# Designing a nanobody against a DUF6455 protein

The target is a DUF6455 domain-containing protein from a Hyphomicrobiaceae bacterium.

Target sequence: MTRPMVDRPMVDHVAQRERRLIDLITRLGVNISRFTRADHGTMFAKASWNCICCTHPDVCLDWITRRTAGEPAVPPRFCPNCELLRDFVGFPMN

Starting nanobody, numbered sequentially along the chain: QVQLQESGGGLVQAGGSLRLSCAASGRTSSNYPMGWFRQAPGKEREFVATIDGSGSITYYTDSVKGRFTISRDNAKNTVYLQMNSLKPDDTAVYYCAAMGYRPGYPGYYSLKVYWGQGTQVTVSS

In silico complex, binder last:
Amino acid sequence: MTRPMVDRPMVDHVAQRERRLIDLITRLGVNISRFTRADHGTMFAKASWNCICCTHPDVCLDWITRRTAGEPAVPPRFCPNCELLRDFVGFPMN
Amino acid sequence: QVQLQESGGGLVQAGGSLRLSCAASGRTSSNYPMGWFRQAPGKEREFVATIDGSGSITYYTDSVKGRFTISRDNAKNTVYLQMNSLKPDDTAVYYCAAMGYRPGYPGYYSLKVYWGQGTQVTVSS
């Protein structure tokens, strides 16, 4: 009998995808407070839903783990939030 | 609050069809996406299908494309999943999900995903 209590790993899909979203936007340098407050919170809600439904979790994890400091803050094209995140990334100009 | 009630699950032989329904009540609006997820014994909950608020944009996981169809009736606040050509691998508890407001906080803040209790689909060979 190897089963730990299974109730938390098997039903944690939503939590995993919300954490994945936070990991991704952090690696892009997005200010989390600004993003979660954008459009009265509906922006974060849309982004979270897209991650919950995303069929590319392996590609996303690989991108997050391979990203190095100094890379441009460009949302990855595989991500369903690519267009949405475009407004929240960019080079600081001043 | 949002409440989601699934129905339509059951036992069916491989090759058969089922239609799941999920009725939403409470503060969920037709402007928000809804979807279906499933969880087989010993597996993580996985995405099956989603439909946007208008009903015009749908998205499916690869294993169900061409066999399952998601639709919604916004007058009834109900989302449907038509499941055709069912396979034993489709056996799972199917959960309806909807995005909605998180009530009870001063002002508004982001996402609450509401889940139904699930409906069992069992496909026998």
């Amino acid at each position: 009998m190897t089963r730990p209590m299974v109730d938390r790993p098997m039903v944690d899909h939503v939590a995993q995808r919300e954490r994945r979203l936070i990991d991704l936007i952090t690696r892009l340098g997005v200010n989390i407070s600004r993003f979660t407050r954008a459009d009265h919170g509906t922006m974060f809600a849309k982004a979270s839903w897209n991650c919950i439904c995303c069929t590319h979790p392996d590609v996303c994890l690989d991108w997050i783990t391979r990203r190095t400091a100094g890379e441009p803050a460009v949302p990855p094209r595989f991500c369903p939030n690519c267009e949405l995140l475009r407004d929240f990334v960019g080079f600081p100009m001043n | 609050q949002v409440q989601l009630q699934e129905s339509g699950g059951g036992l069916v032989q491989a090759g058969g069809s089922l239609r799941l329904s999920c009725a939403a009540s409470g503060r969920t609006s037709s402007n928000y996406p809804m979807g279906w997820f499933r969880q087989a014994p010993g597996k993580e909950r996985e995405f099956v299908a989603t439909i946007d608020g208008s009903g015009s944009i749908t998205y499916y996981t690869d294993s169900v494309k061409g066999r399952f169809t998601i639709s919604r009736d916004n007058a009834k606040n109900t989302v449907y999943l038509q499941m055709n050509s069912l396979k034993p691998d489709d056996t799972a508890v199917y959960y309806c999900a909807a995005m909605g407001y998180r009530p009870g906080y001063p002002g508004y803040y982001s996402l609450k995903v509401y889940w139904g209790q699930g409906t069992q689909v069992t496909v026998s060979s």

All structures and binding outcomes described here are computed predictions, not measurements.

## CDR3 and the facing target surface

What does glutamine in place of the binder's Tyr108 do, given that this CDR3 tyrosine has no stable contact with the target? The variant is a better predicted binder and becomes the parent sequence, on which further substitutions are made. Gln108 hydrogen-bonds to the backbone of target Thr36 and rests against Arg37. The pose also shifts, bringing binder Arg45, Met99 and Tyr101 against target Met10, Lys46 and Ala45, respectively. The gain may owe as much to this reseating as to the glutamine's own bond.

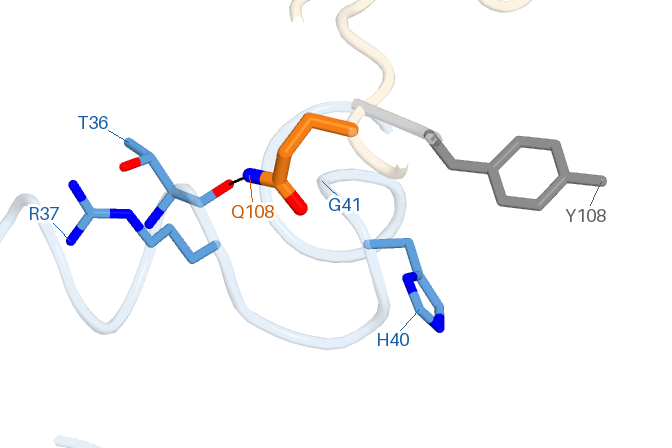
Glutamine (orange) in place of Tyr108 (gray), with target Thr36, Arg37, His40 and Gly41 in blue. Throughout, dashed lines are the polar contacts of just the one model drawn; the text goes by what most predictions agree on, which may be fewer bonds.

Does lysine in place of Arg102, another CDR3 residue without a lasting target contact, make a difference? It gives a better predicted binder, and Lys102 joins Gln108 in the parent sequence. The lysine keeps the positive charge and does not engage the target either, so the contacts leave this gain unexplained.

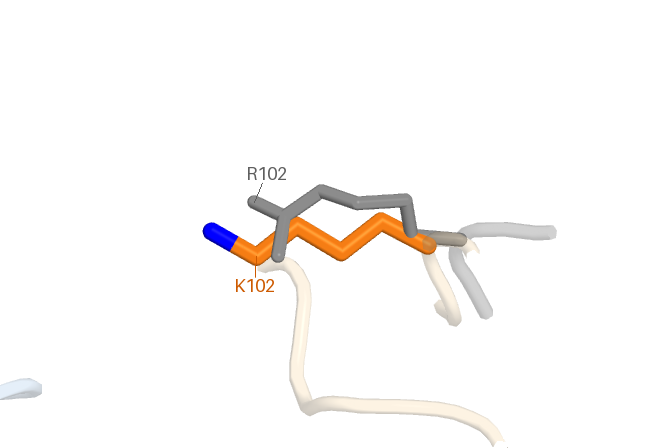
Lysine in place of Arg102, with no target residue near enough to show.

How about lysine in place of Leu111, which nestles among target Ala45, Ser48, Trp49 and Ile52? This variant is a far poorer predicted binder. Lys111 forms a salt bridge with target Glu18 but no longer reaches Trp49, and binder Met99 parts from target Lys46. The salt bridge probably cannot repay the cost of bringing a charge into a largely nonpolar patch.

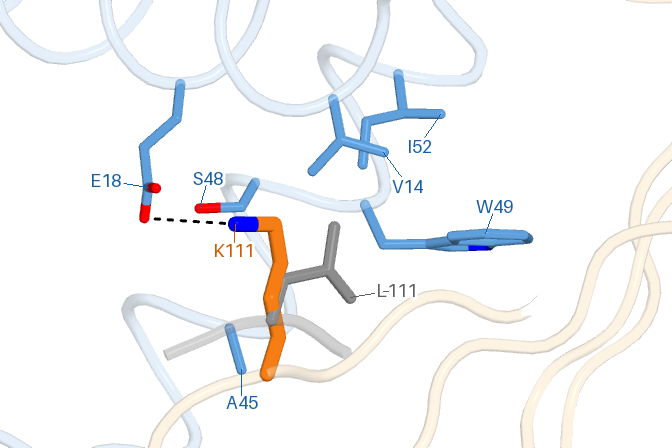
Lysine in place of Leu111, with target Glu18, Ala45, Ser48, Trp49 and Ile52.

Binder Ala98 only grazes target Trp49, so what follows from valine in its place? The result is a comparable predicted binder, and the parent sequence stands. Binder Gln108 picks up a hydrogen bond to the backbone of target Gly41, but Val98 still only grazes Trp49, suggesting that its extra bulk adds little to the interface.

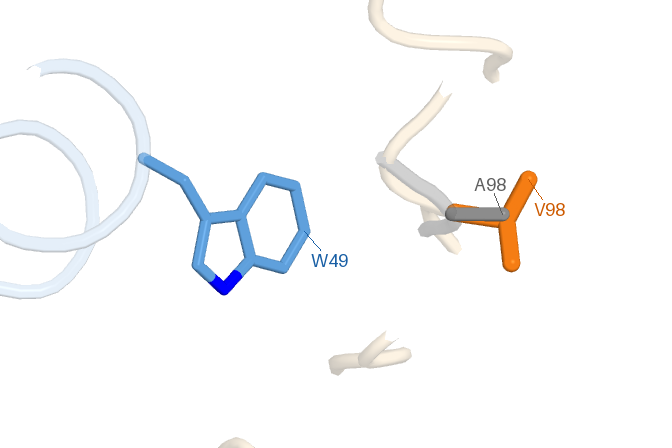
Valine in place of Ala98, with target Trp49.

What happens with glutamine in place of Pro106, whose backbone hydrogen-bonds to target Arg37? Predicted binding is about the same, and proline stays. Gln106 has no persistent contact, while binder Gln108 gains the bond to target Gly41. Either the lost bond matters little or the new one offsets it.

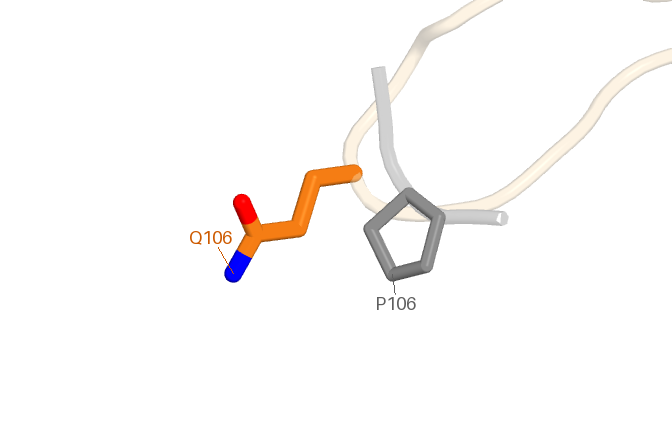
Glutamine in place of Pro106, with no target residue within drawing range.

Binder Tyr101 lies against target Thr42 and Ala45. What does glutamine do in its place? A much poorer predicted binder results. Gln101 holds neither contact, and binder Met99 loses target Lys46. A flexible, polar amide seems a weak replacement for the ring's broad packing surface.

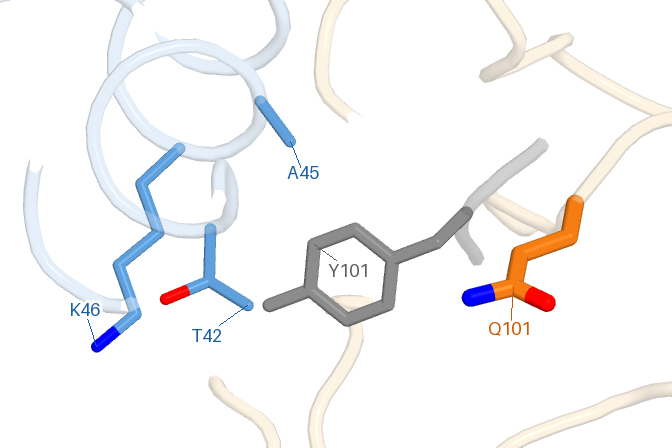
Glutamine in place of Tyr101, with target Thr42, Ala45 and Lys46.

What about aspartate in place of Ser110, which just brushes target Ala45? The variant is a far poorer predicted binder. Asp110 finds no steady partner and the pose shifts, separating binder Tyr101 from target Thr42 and Ala45, and binder Met99 from target Lys46. A carboxylate is costly to shield from water, which may be why a change at such a light contact unsettles other parts of the loop.

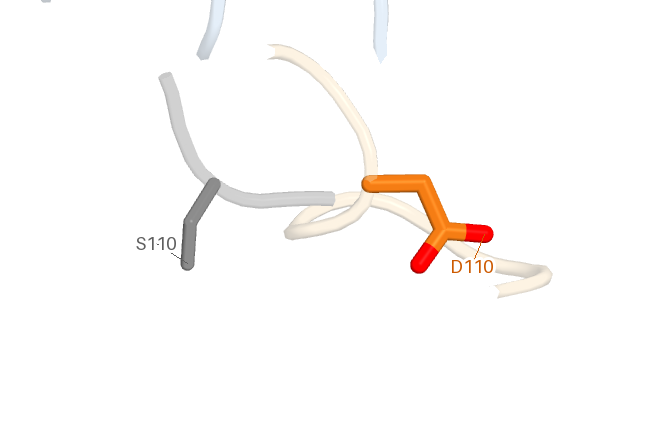
Aspartate in place of Ser110, with the earlier binder overlaid on the new pose and no target residue close enough to draw.

What if tyrosine returns in place of Gln108, which hydrogen-bonds to target Thr36 and leans on both it and Arg37? This is a similar predicted binder, so Gln108 remains. The tyrosine lies against target Arg37 and His40, perhaps trading a hydrogen bond for packing. With Lys102 present, glutamine shows no clear advantage, a reason to be cautious about crediting its hydrogen bond for the earlier gain.

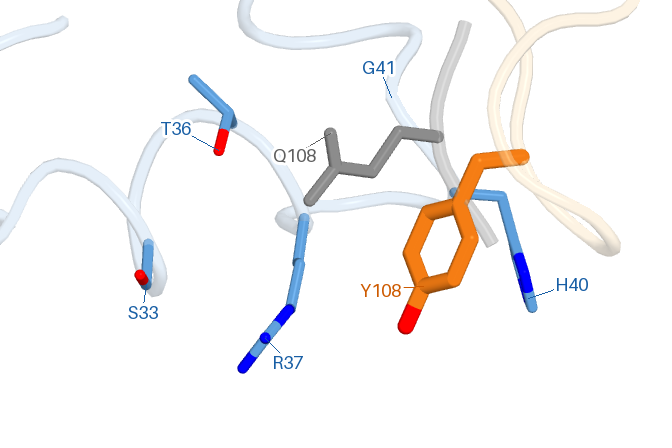
Tyrosine in place of Gln108, with target Thr36, Arg37, His40 and Gly41.

## Around target Trp49 and Ala45

What is the combined effect of alanine in place of Pro33, tryptophan in place of Tyr101 and arginine in place of Tyr109? In the parent sequence, Pro33 of CDR1 touches target Trp49, Tyr101 covers target Thr42 and Ala45, and Tyr109 sits against target Gly41, sharing a backbone hydrogen bond with it. Together the substitutions make a much poorer predicted binder. Ala33 and Trp101 keep the same partners, whereas Arg109 loses the bond and only skims target His40 and Gly41. That makes position 109 a suspect, though none of these changes is tested alone.

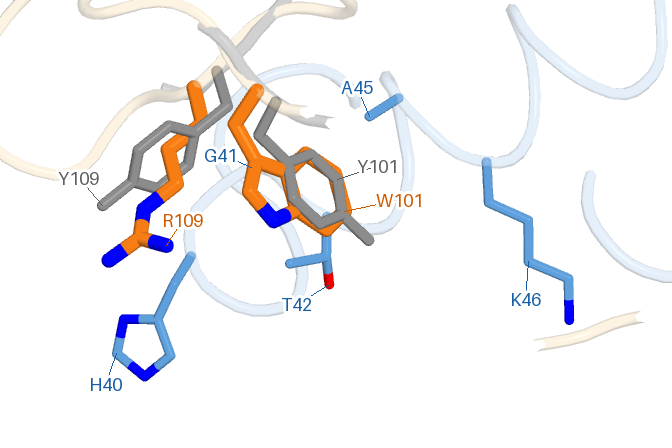
Arginine in place of Tyr109 and tryptophan in place of Tyr101, with target His40, Gly41, Thr42 and Ala45.

How does leucine in place of Tyr101 fare at the contact with target Thr42 and Ala45? It is about as good a predicted binder and is not carried forward. Leu101 retains Thr42 alone, and binder Gln108 bonds to the backbone of target Gly41. Set beside glutamine at position 101, this suggests that nonpolar surface matters more here than an aromatic ring.

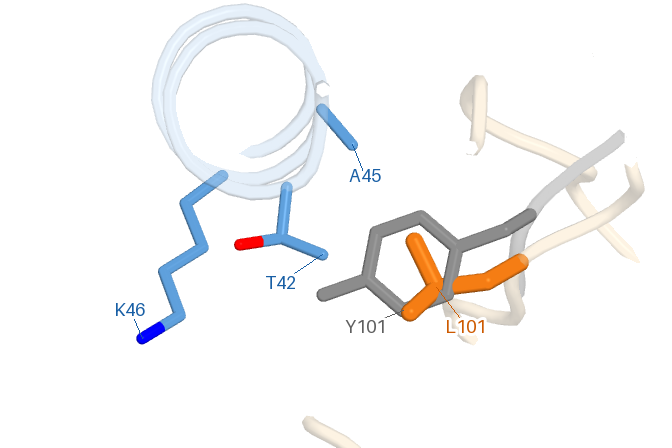
Leucine in place of Tyr101, with target Thr42, Ala45 and Lys46.

Val113 in CDR3 rests on target Trp49. What changes with isoleucine in its place? Predicted binding hardly moves, and valine is retained. Ile113 reaches target Val14 as well as Trp49. Elsewhere, binder Arg45 meets target Pro9 and binder Gln108 bonds to target Gly41, but binder Thr50 loses its hydrogen bond to Trp49. The larger side chain appears to fit, with gains and losses perhaps cancelling.

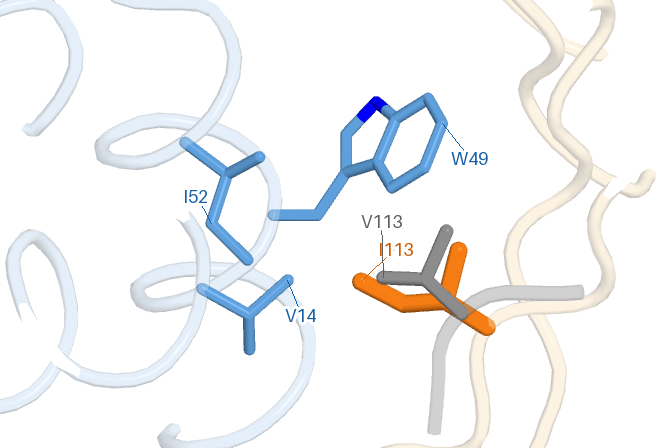
Isoleucine in place of Val113, with target Val14, Trp49 and Ile52.

How does the patch of target Ala45, Ser48, Trp49 and Ile52 respond to glutamine in place of Leu111, which contacts them all? The variant is a far poorer predicted binder. Gln111 keeps only Ser48. Since glutamine is neutral, charge cannot be the whole difficulty at this position; the loss of leucine's nonpolar fit is a likelier common cause.

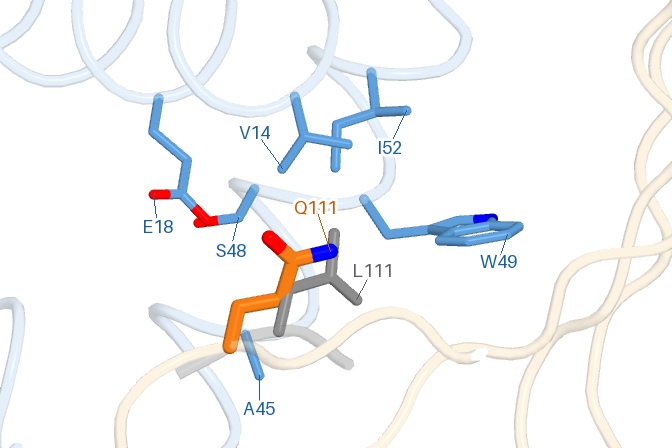
Glutamine in place of Leu111, with target Ala45, Ser48, Trp49 and Ile52.

What comes of arginine in place of Gly35, a CDR1 residue in faint contact with target Trp49? This gives a much poorer predicted binder. The variant cannot be placed reliably on the target, so no new contacts can be assigned. Glycine may leave room for Trp49 that a long, charged side chain would take away.

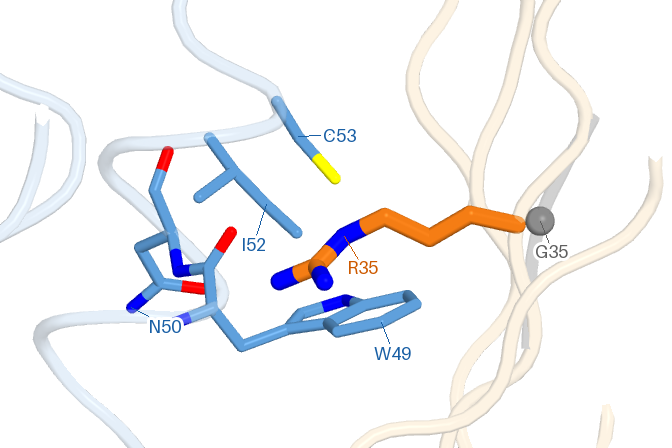
Arginine in place of Gly35, overlaid on the earlier design's pose, with target Trp49, Asn50, Ile52 and Cys53.

What happens to CDR3 with isoleucine in place of Met99 and asparagine in place of both Gly107 and Tyr109? Met99 spans target Ala45, Lys46 and Trp49, while binder Gly107 brushes target Gly41, the residue that Tyr109 touches and hydrogen-bonds to. The combination is a far poorer predicted binder. Ile99 keeps only Trp49, and neither asparagine holds a contact. The pose shifts, pulling binder Phe47 from target Thr55 and binder Tyr101 from target Thr42 and Ala45. Tyr109 is again replaced in a variant that fares badly, but its share of the loss cannot be separated out.

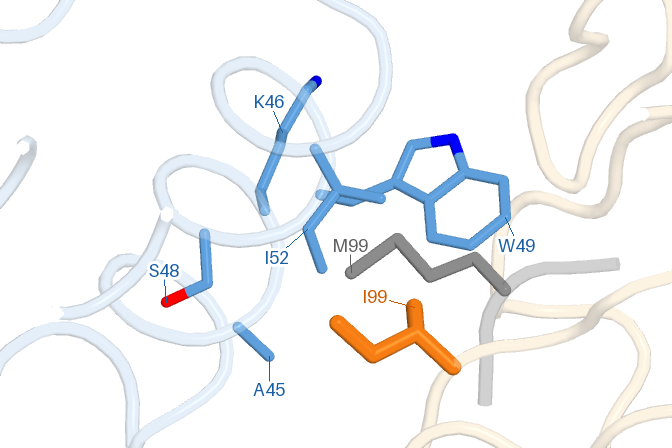
Isoleucine in place of Met99, with target Ala45, Lys46 and Trp49.

## CDR2 and CDR3 along the target helix

What results from arginine in place of Thr50, glycine in place of Tyr59 and alanine in place of Met99? In CDR2, Thr50 hydrogen-bonds to target Trp49 and touches Cys53, while binder Tyr59 has no stable contact in the parent sequence. Binder Met99 lies across target Ala45, Lys46 and Trp49. The variant is a better predicted binder, and all three substitutions enter the parent sequence.

Arg50 hydrogen-bonds to target Asn50 and still touches Cys53, Gly59 makes no lasting contact, and Ala99 keeps only target Trp49. In the framework, Phe37 now meets Trp49 and the backbone of Arg45 bonds to target His13, while binder Gln108 bonds to target Gly41. Arginine's reach and the smaller side chains may let the nanobody settle more favorably, but the credit belongs to the set.

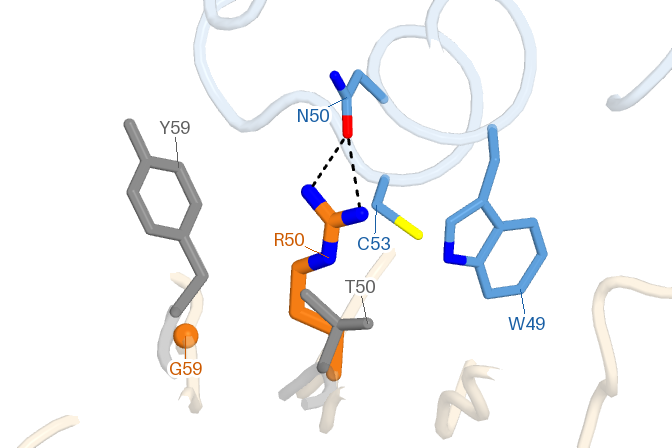
Arginine in place of Thr50 and glycine in place of Tyr59, with target Trp49, Asn50 and Cys53.

Binder Leu111 now contacts target Ala45, Ser48 and Trp49. How does tyrosine do in its place? It makes a much poorer predicted binder. Tyr111 keeps Ala45 and Ser48 but misses Trp49, as lysine and glutamine do. Binder Gly107 and Gln108 lose their hydrogen bonds to target His40 and Gly41, and binder Arg45 swaps its bond with target His13 for one to the backbone of Pro9. The site seems to require leucine's compact shape as well as its nonpolar character.

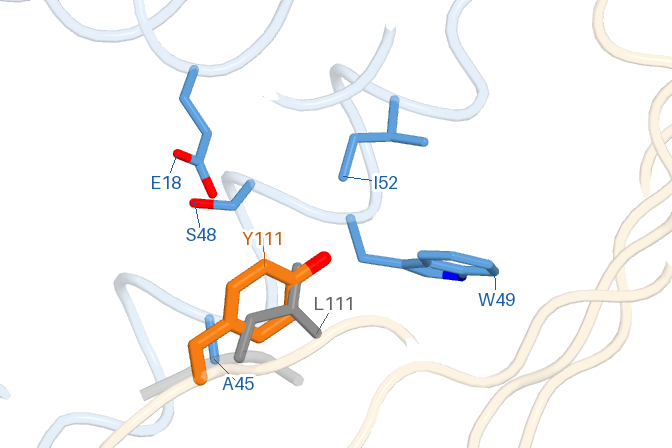
Tyrosine in place of Leu111, with target Ala45, Ser48, Trp49 and Ile52.

What does aspartate in place of Tyr101 do where the ring covers target Thr42 and Ala45? The variant is a poorer predicted binder, and tyrosine stays. Asp101 hardly reaches either residue. Binder Tyr109 gains contact with target Thr36 and Phe44, and binder Ser110 bonds to target Glu18, but binder Gly107 and Gln108 let go of target His40 and Gly41. As with glutamine, a polar side chain probably supplies too little packing surface.

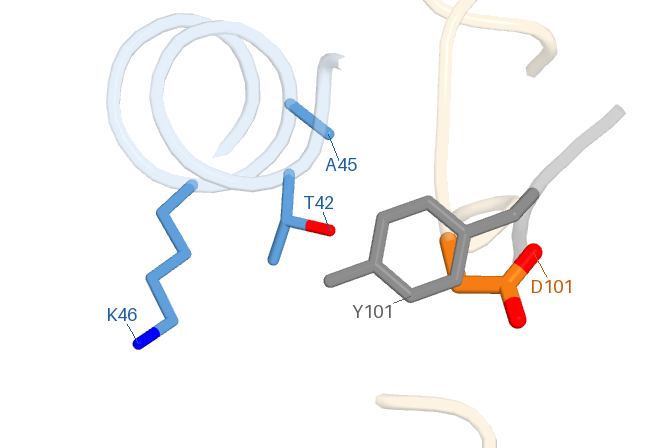
Aspartate in place of Tyr101, with target Thr42, Ala45 and Lys46.

## The whole interface

The best design overall carries Arg50, Gly59, Ala99, Lys102 and Gln108. It is a far better predicted binder than the starting nanobody, and its interface is modelled with confidence.

Final sequence: QVQLQESGGGLVQAGGSLRLSCAASGRTSSNYPMGWFRQAPGKEREFVARIDGSGSITGYTDSVKGRFTISRDNAKNTVYLQMNSLKPDDTAVYYCAAAGYKPGYPGQYSLKVYWGQGTQVTVSS

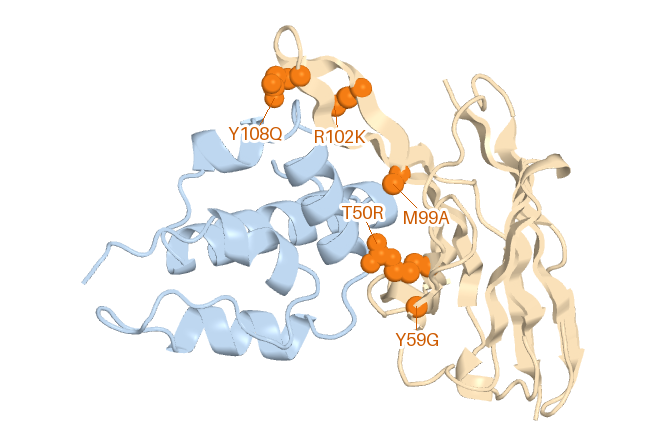
The final complex, with the target pale blue, the binder pale orange and the side chains that differ from the start as orange spheres.

The predictions favor a nonpolar cradle around target Trp49, formed by binder Pro33, Phe37, Ala97, Ala99, Leu111 and Val113. Leucine is strongly preferred at 111 over the charged, polar and aromatic alternatives tried, whereas 113 accepts valine or isoleucine. Position 101, facing target Thr42 and Ala45, does best with the packing surface of tyrosine or leucine.

Around this core, binder residues 107 to 109 hold target His40 and Gly41, largely through backbone hydrogen bonds. Glutamine or tyrosine serves at 108, and keeping Tyr109 looks prudent, although that evidence comes from combined substitutions. Arg50, which reaches target Asn50, is favored in company with Gly59 and Ala99. The framework contributes too, with Phe47 against target Cys53 and Thr55, and Trp115 against target Met10 and Val14, though no substitution tests these positions.

The predictions argue against glutamine or aspartate at binder position 101, aspartate at 110 and arginine in place of Gly35. They also disfavor giving up Leu111's fit against target Trp49, even in exchange for a salt bridge.